# Editing a minibinder against an RNA 2',3'-cyclic phosphodiesterase

The binder covers a surface of strands and loops, where aromatic and polar side chains lie among several arginines. This surface belongs to an RNA 2',3'-cyclic phosphodiesterase from Candidatus Wolfebacteria, and the sequence shown may be one domain of the protein.

Target: MKKSLFIAINIPPEAIEAVRQLLQADSATYPDLYANARMTPSQDWHITVLYLGEQEEHSIDVIERIITDVARQITIPQLAIKMLTTAPPHRPPRMIWATLLAESNTVLGTFKKGVLQELANHAIHPQGEQFANFNGHITLARLPEGRKIADHAIALAHTIPIPVARIDIMETHLESTGAKYSIVRSIPLLHE

Starting binder: MAKLIQEFDRERDGINYHVRVFQTRDKDGKIIWIIIVEDENGRVRIYEIDSDTELHDFIANGV

Backbone model:
Amino acid sequence: MKKSLFIAINIPPEAIEAVRQLLQADSATYPDLYANARMTPSQDWHITVLYLGEQEEHSIDVIERIITDVARQITIPQLAIKMLTTAPPHRPPRMIWATLLAESNTVLGTFKKGVLQELANHAIHPQGEQFANFNGHITLARLPEGRKIADHAIALAHTIPIPVARIDIMETHLESTGAKYSIVRSIPLLHE
Amino acid sequence: MAKLIQEFDRERDGINYHVRVFQTRDKDGKIIWIIIVEDENGRVRIYEIDSDTELHDFIANGV
Repeated sequence: MKKSLFIAINIPPEAIEAVRQLLQADSATYPDLYANARMTPSQDWHITVLYLGEQEEHSIDVIERIITDVARQITIPQLAIKMLTTAPPHRPPRMIWATLLAESNTVLGTFKKGVLQELANHAIHPQGEQFANFNGHITLARLPEGRKIADHAIALAHTIPIPVARIDIMETHLESTGAKYSIVRSIPLLHE
Repeated sequence: MAKLIQEFDRERDGINYHVRVFQTRDKDGKIIWIIIVEDENGRVRIYEIDSDTELHDFIANGV
């Protein structure tokens, strides 16, 4: 039996509150940008590390072991949000993202690369496999189609820390109107 | 050559869409995805995506 899987960092409560306040302030300042946007519920906020797509259910234990082993070798520190921005970059905007510091992206990119190497060693192939620069983000809103939207970017005076206590293997349940998520495995991270 | 990797239907605001996701390479050999969205009235929209995390976001909640 196959499941649609991805690997993610879910956002802890203290960071959720900080991002919520930031988003409230930005939408109050730029109401036309957020008009008729589909806002992502905060319980669904996450940073996707790696999209796996359709995978065999019996592979989940191996994937969990791979993530655990890579996390022992590569310490994932506290991450930091640096910016709210229209997204994707360099194309007509259709989303609002919270994006990470370059240092956070470097560490997550190194972690992702380690996981991809070990997946390949076990003949597990992500459905959308790509080896490219990592641009970590939280999708906060989806913007209406067909509206002209100017590029928007707000650099934070003070970054928002995201402590990372675990990495989750998530399942996506596609319904006719969109997705619902469930946690399949939680892999706690060691803090020193 | 483009490879169909996923195909599904979606409903948004009472409109039905058929979505096809193709994996291909750009002229530099970089993996990209082309998503073709056709609504029930025959209108077609095409999206280019160059990261797996954005691909997931579209499959989960795009259109």

All structures and binding effects here are computed, not measured, and may be mistaken.

The 63-residue minibinder meets the target through its strands, its loops and a helix near its C-terminus. Each step edits the best design so far, called the parent.

## Step 1: R10Y/D57M

What happens when binder Arg10, in the first strand, becomes tyrosine and Asp57, in the helix, becomes methionine?

Result: Predicted binding is greatly reduced, and the parent stays. Arg10 only brushes the target stretch from Leu174 to Gly178, while Asp57 forms a salt bridge with target Arg142. Methionine cannot supply that charge, but the variant has no reliable placement, and neither edit can be singled out here.

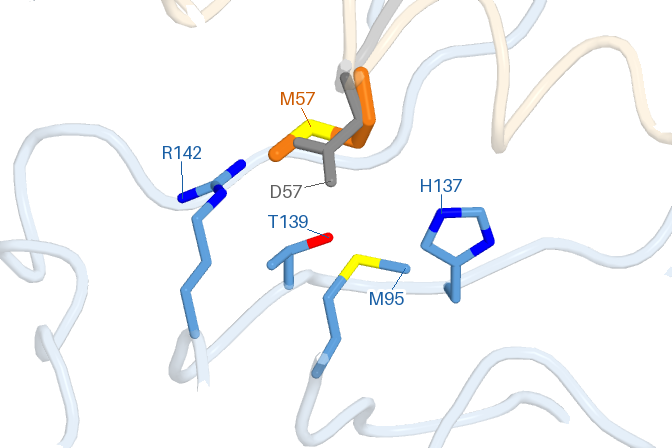
D57M overlaid on the parent's pose near target Met95, His137, Thr139 and Arg142, with the old side chain gray, the new one orange and target residues blue. Each close-up shows one of several predicted models, with close polar atoms joined by dashes; only those that persist from model to model count as bonds in the text.

## Step 2: F8Y/I35A

How does the binder fare with a hydroxyl added to Phe8, in the first strand, and Ile35 trimmed to alanine in the third?

Result: The predicted effect is positive, and this design becomes the parent. Neither position holds a steady contact with the target before or after, so the contacts do not explain the gain. The pair may act through the binder's own packing.

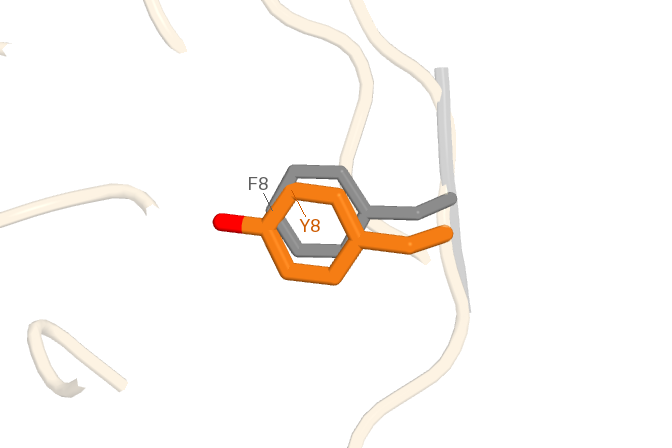
F8Y, with no target residue near enough to draw.

## Step 3: H56F/F58W

Can the binder's helix take larger rings, phenylalanine for His56 and tryptophan for Phe58?

Result: The modelled interaction gets much weaker, and both edits are dropped. In the parent, His56 nestles against target Phe6, Tyr51 and Tyr181, and Phe58 rests on target Arg94. The variant cannot be placed with confidence. Crowding or the loss of histidine's polar nitrogens could be responsible.

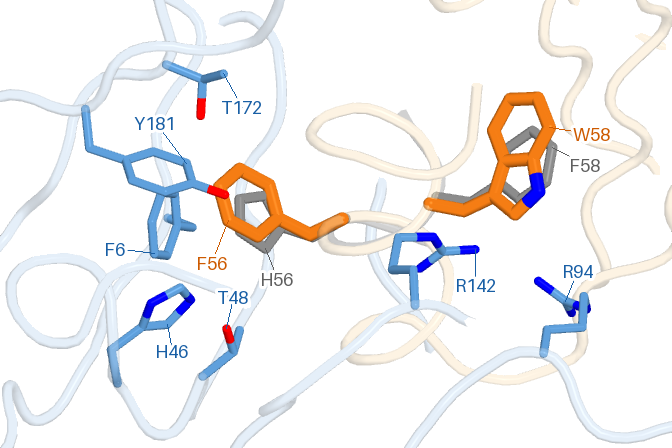
H56F/F58W with target Phe6, His46, Thr48, Arg94, Arg142, Thr172 and Tyr181.

## Step 4: I49G

What follows from removing the side chain of binder Ile49, in the fourth strand?

Result: The predicted effect is strongly negative, so isoleucine stays. It only grazes target Arg91 and Arg94, and glycine makes no steady contact. However, its binder neighbours Glu48 and Asp50 lose a backbone hydrogen bond and a salt bridge to Arg91. Flexible glycine probably loosens the strand that positions them.

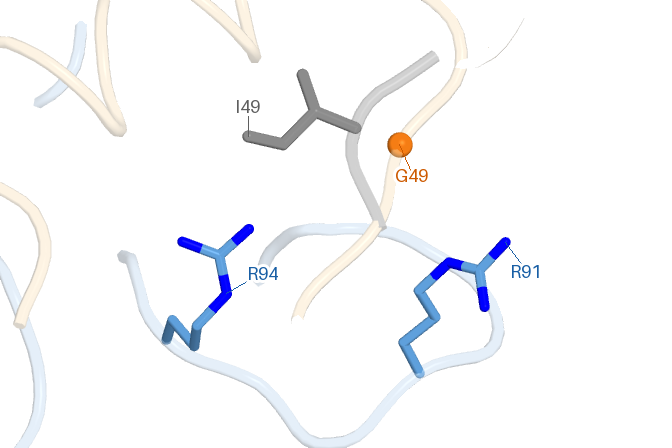
I49G with target Arg91 and Arg94.

## Step 5: H56I

Can isoleucine stand in for His56 in the binder's helix?

Result: This edit is predicted to impair binding severely and is set aside. Isoleucine still touches target Phe6 and Tyr51 but no longer Tyr181. Binder Asn61 also loses its hydrogen bonds to Tyr181 and the backbone of target Ala179. The site seems to suit a compact, polar ring better than a purely hydrophobic group.

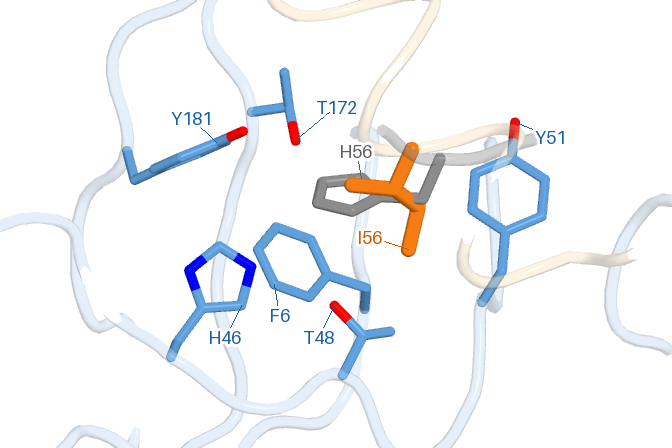
H56I with target Phe6, His46, Thr48, Tyr51, Thr172 and Tyr181.

## Step 6: V63Y

What does tyrosine do in place of Val63, the binder's last residue?

Result: Predicted binding is improved, and V63Y joins F8Y/I35A in the parent. Valine offers a backbone hydrogen bond to target Arg38, whereas the longer tyrosine lies against target Glu145.

The helix contacts change too. Binder His56 gains a hydrogen bond to target His46. Binder Asp57 gives up its salt bridge with target Arg142, but now touches Met95 and hydrogen-bonds to His137 on the target. The benefit may come from this resettling as well as from the ring itself.

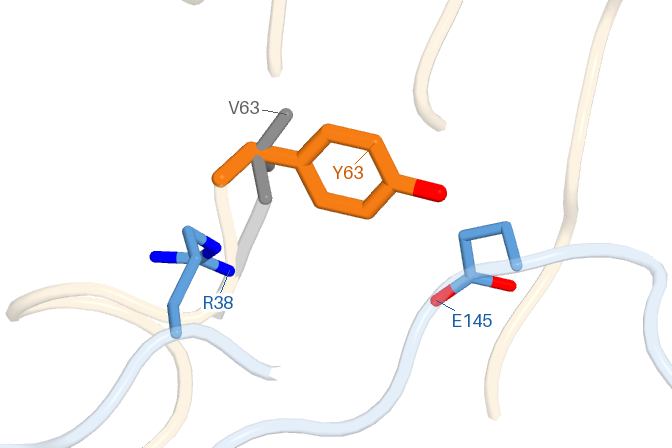
V63Y with target Arg38 and Glu145.

## Step 7: D57T

Will threonine serve in place of Asp57 in the binder's helix?

Result: Predicted binding falls sharply, and aspartate is kept. In this parent it hydrogen-bonds to target His137 and Thr139, while its backbone bonds to target Arg142. With threonine, no dependable pose emerges. A lone hydroxyl probably cannot replace a carboxylate that accepts bonds from several partners, and methionine in step 1 lacks that group too.

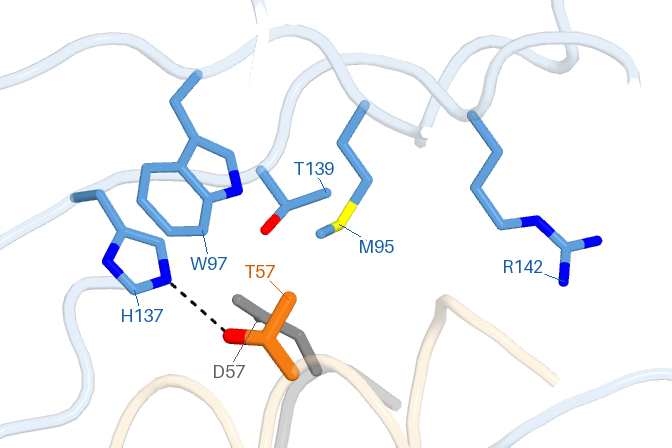
D57T with target Met95, Trp97, His137, Thr139 and Arg142.

## Step 8: D9V

How does valine compare with Asp9 in the binder's first strand?

Result: The modelled interaction gets weaker, so the parent stands. Aspartate skims target Glu175 and Ser176, and valine skims only Ser176. Farther away, binder His56 loses its bond to target His46, and binder Asp57 loses contacts with target Met95 and Arg142. The slight local change does not explain these losses.

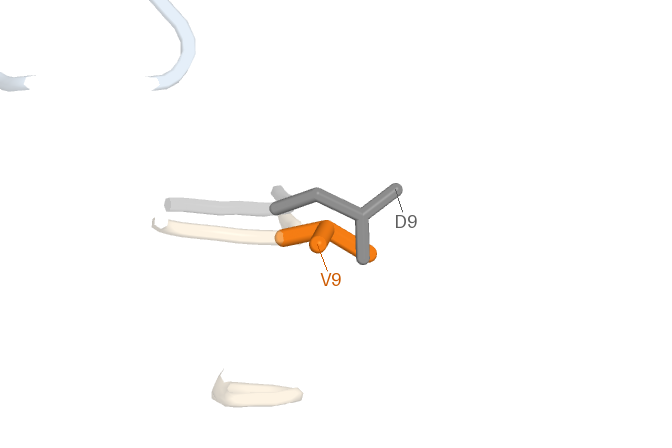
D9V, with no target residue close enough to show.

## Step 9: Y47K

What if binder Tyr47, in the fourth strand, becomes lysine?

Result: The predicted effect is negative and large, and tyrosine remains. Its ring lies against target Arg94 and Glu145, and it hydrogen-bonds to Glu145. The lysine variant has no trustworthy pose. Lysine could in principle pair with the glutamate, but it lacks a flat face and would likely bring positive charge near the arginine.

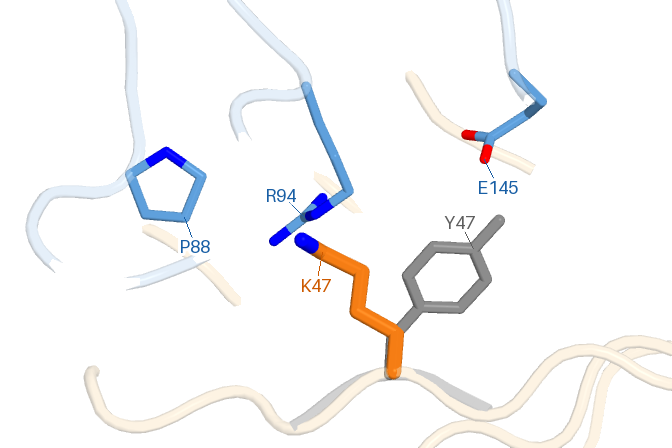
Y47K overlaid on the parent's pose, with target Pro88, Arg94 and Glu145.

## Step 10: S51T/N61D

What comes of two binder loop edits, Ser51 to threonine and Asn61 to aspartate?

Result: Predicted binding is essentially unchanged, and the parent is retained. Binder position 51 has no steady contact either way. Asp61 keeps the backbone bonds to target Arg38 and Arg142 and adds a salt bridge with Arg38. However, the bond to target Ala179 disappears, as does one from binder Gly62 to Arg38. Gains and losses may cancel.

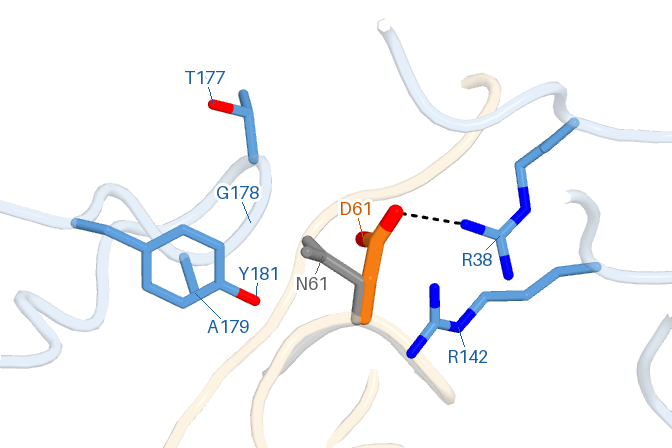
N61D with target Arg38, Arg142, Thr177, Gly178, Ala179 and Tyr181.

## Step 11: R10Y

What does tyrosine at binder position 10 do as a single edit?

Result: The modelled interaction becomes far weaker, and the edit is rejected. In the current parent, Arg10 hydrogen-bonds to the backbone of target Glu175 and runs along Ser176, Thr177 and Gly178. Tyrosine holds none of these contacts, and binder Asn61 loses its backbone bonds to target Arg38 and Arg142. A rigid ring seems unable to follow this loop as arginine does.

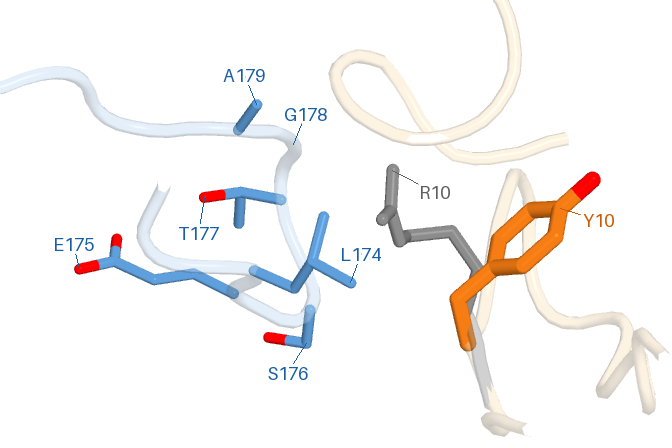
R10Y with the target stretch from Leu174 to Ala179.

## Step 12: R10Q

Would glutamine, which is flexible and polar, do the job of binder Arg10?

Result: Predicted binding is much reduced, so arginine stays. Glutamine makes only glancing contact with target Glu175, Ser176 and Gly178. The binder shifts, and its Tyr47 comes away from target Glu145. Taken with the tyrosine result, this suggests that arginine's reach and charged, hydrogen-bonding tip both matter.

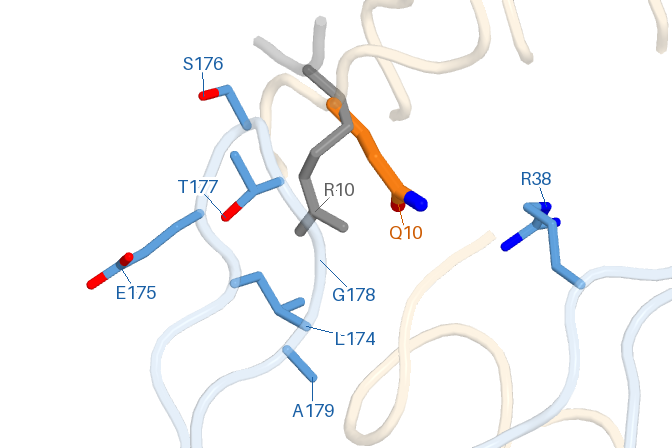
R10Q with target Arg38 and the stretch from Leu174 to Ala179.

## Step 13: F58H

How does the binder's helix respond to histidine in place of Phe58?

Result: The edit is predicted to impair binding heavily and is not kept. Histidine makes fuller contact with target Arg94 than phenylalanine does in this parent. Yet binder Asp52 loses its hold on target Tyr51, and binder Ala60 loses its backbone bond to target Ala179. Phenylalanine may matter chiefly for seating the helix.

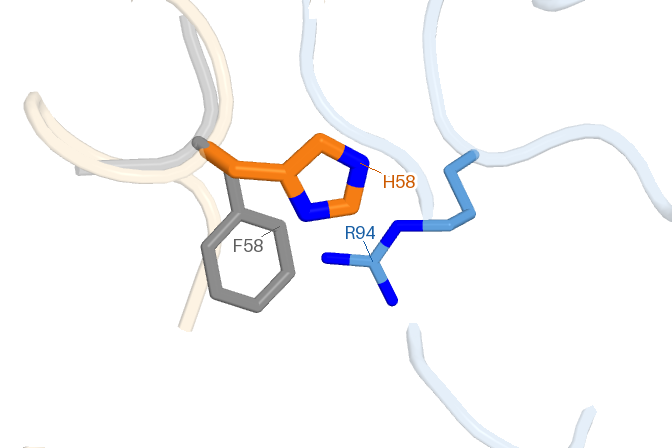
F58H with target Arg94.

## Step 14: W33S

What happens when binder Trp33, in the third strand, shrinks to serine?

Result: The predicted effect is strongly negative, and tryptophan is retained. Its ring covers target Gly128, whereas serine just brushes target Phe131. Binder Gln23 picks up contacts with target Gly128 and Glu129, but binder Asp52 and Leu55 lose theirs with target Tyr51. The broad ring probably helps set how the whole binder sits.

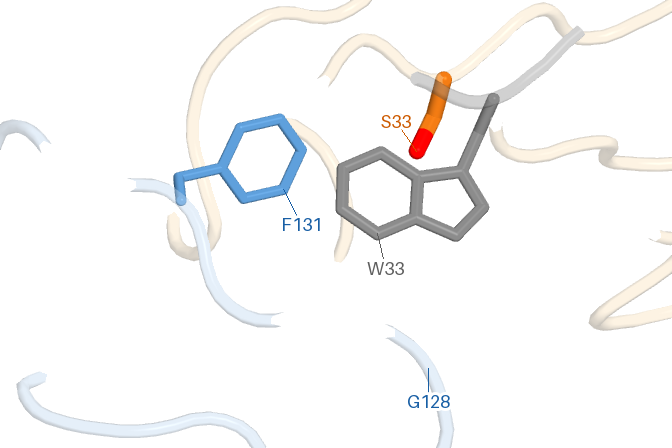
W33S with target Gly128 and Phe131.

## Step 15: T53G/N61D

What if aspartate at binder position 61 is paired with glycine in place of Thr53, in the helix?

Result: Predicted binding drops steeply, and neither edit is carried forward. Thr53 sits against target Thr48, while glycine only grazes target His137. Asp61 forms salt bridges with target Arg38 and Arg142. Since N61D is tolerated alongside S51T, glycine is the likelier cause, perhaps by leaving a gap and loosening the helix, though it is never tested alone.

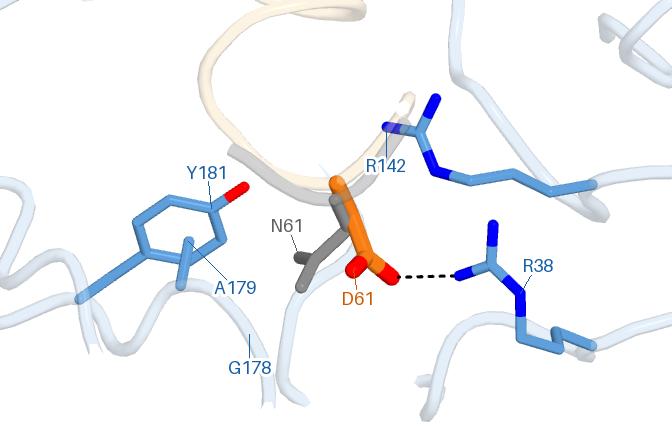
N61D with target Arg38, Arg142, Gly178, Ala179 and Tyr181.

## Step 16: E11D

Does shortening Glu11 to aspartate matter in the binder's first strand?

Result: Predicted binding is about the same, and the parent stays. Both residues make a backbone-to-backbone hydrogen bond with target Ser176, which plausibly explains why side-chain length makes little difference.

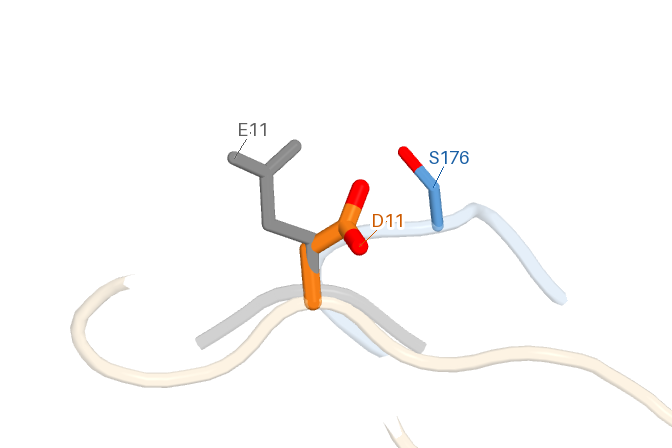
E11D with target Ser176.

## The final design

The best design carries F8Y/I35A/V63Y. Its predicted binding is greatly improved over the start, and its interface is modelled with confidence. In this complex, binder Tyr8 rests against target Leu174.

Final binder: MAKLIQEYDRERDGINYHVRVFQTRDKDGKIIWIAIVEDENGRVRIYEIDSDTELHDFIANGY

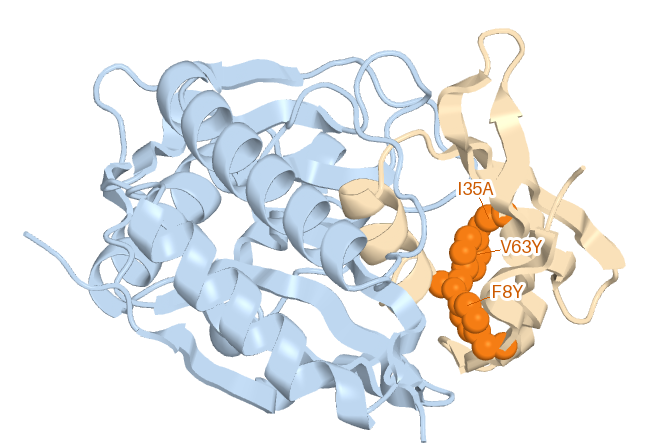
The final complex, with the target pale blue, the binder pale orange and side chains that differ from the start as orange spheres.

## What this target wants

The predictions favor a binder helix with a compact, polar ring at position 56, where histidine sits among target Phe6, Tyr51 and Tyr181 and bonds to His46. They also favor aspartate at binder position 57, facing target His137 and Thr139. Phenylalanine at 58, and probably threonine at 53, appear to support this helix.

Around it, the models prefer binder Arg10 along the target's Glu175 to Gly178 loop, Trp33 over target Gly128, Tyr47 against target Arg94 and Glu145, and Tyr63 beside Glu145. Binder Tyr8 and Ala35 are favored as a pair. Binder position 11 accepts either acid, and S51T/N61D is tolerated.

The predictions argue against glycine at binder position 49, valine at 9, and replacing the interface rings with small or non-aromatic side chains. They also caution against counting on one added contact, since new salt bridges at binder position 61 and closer packing at 58 come with losses elsewhere and no predicted gain.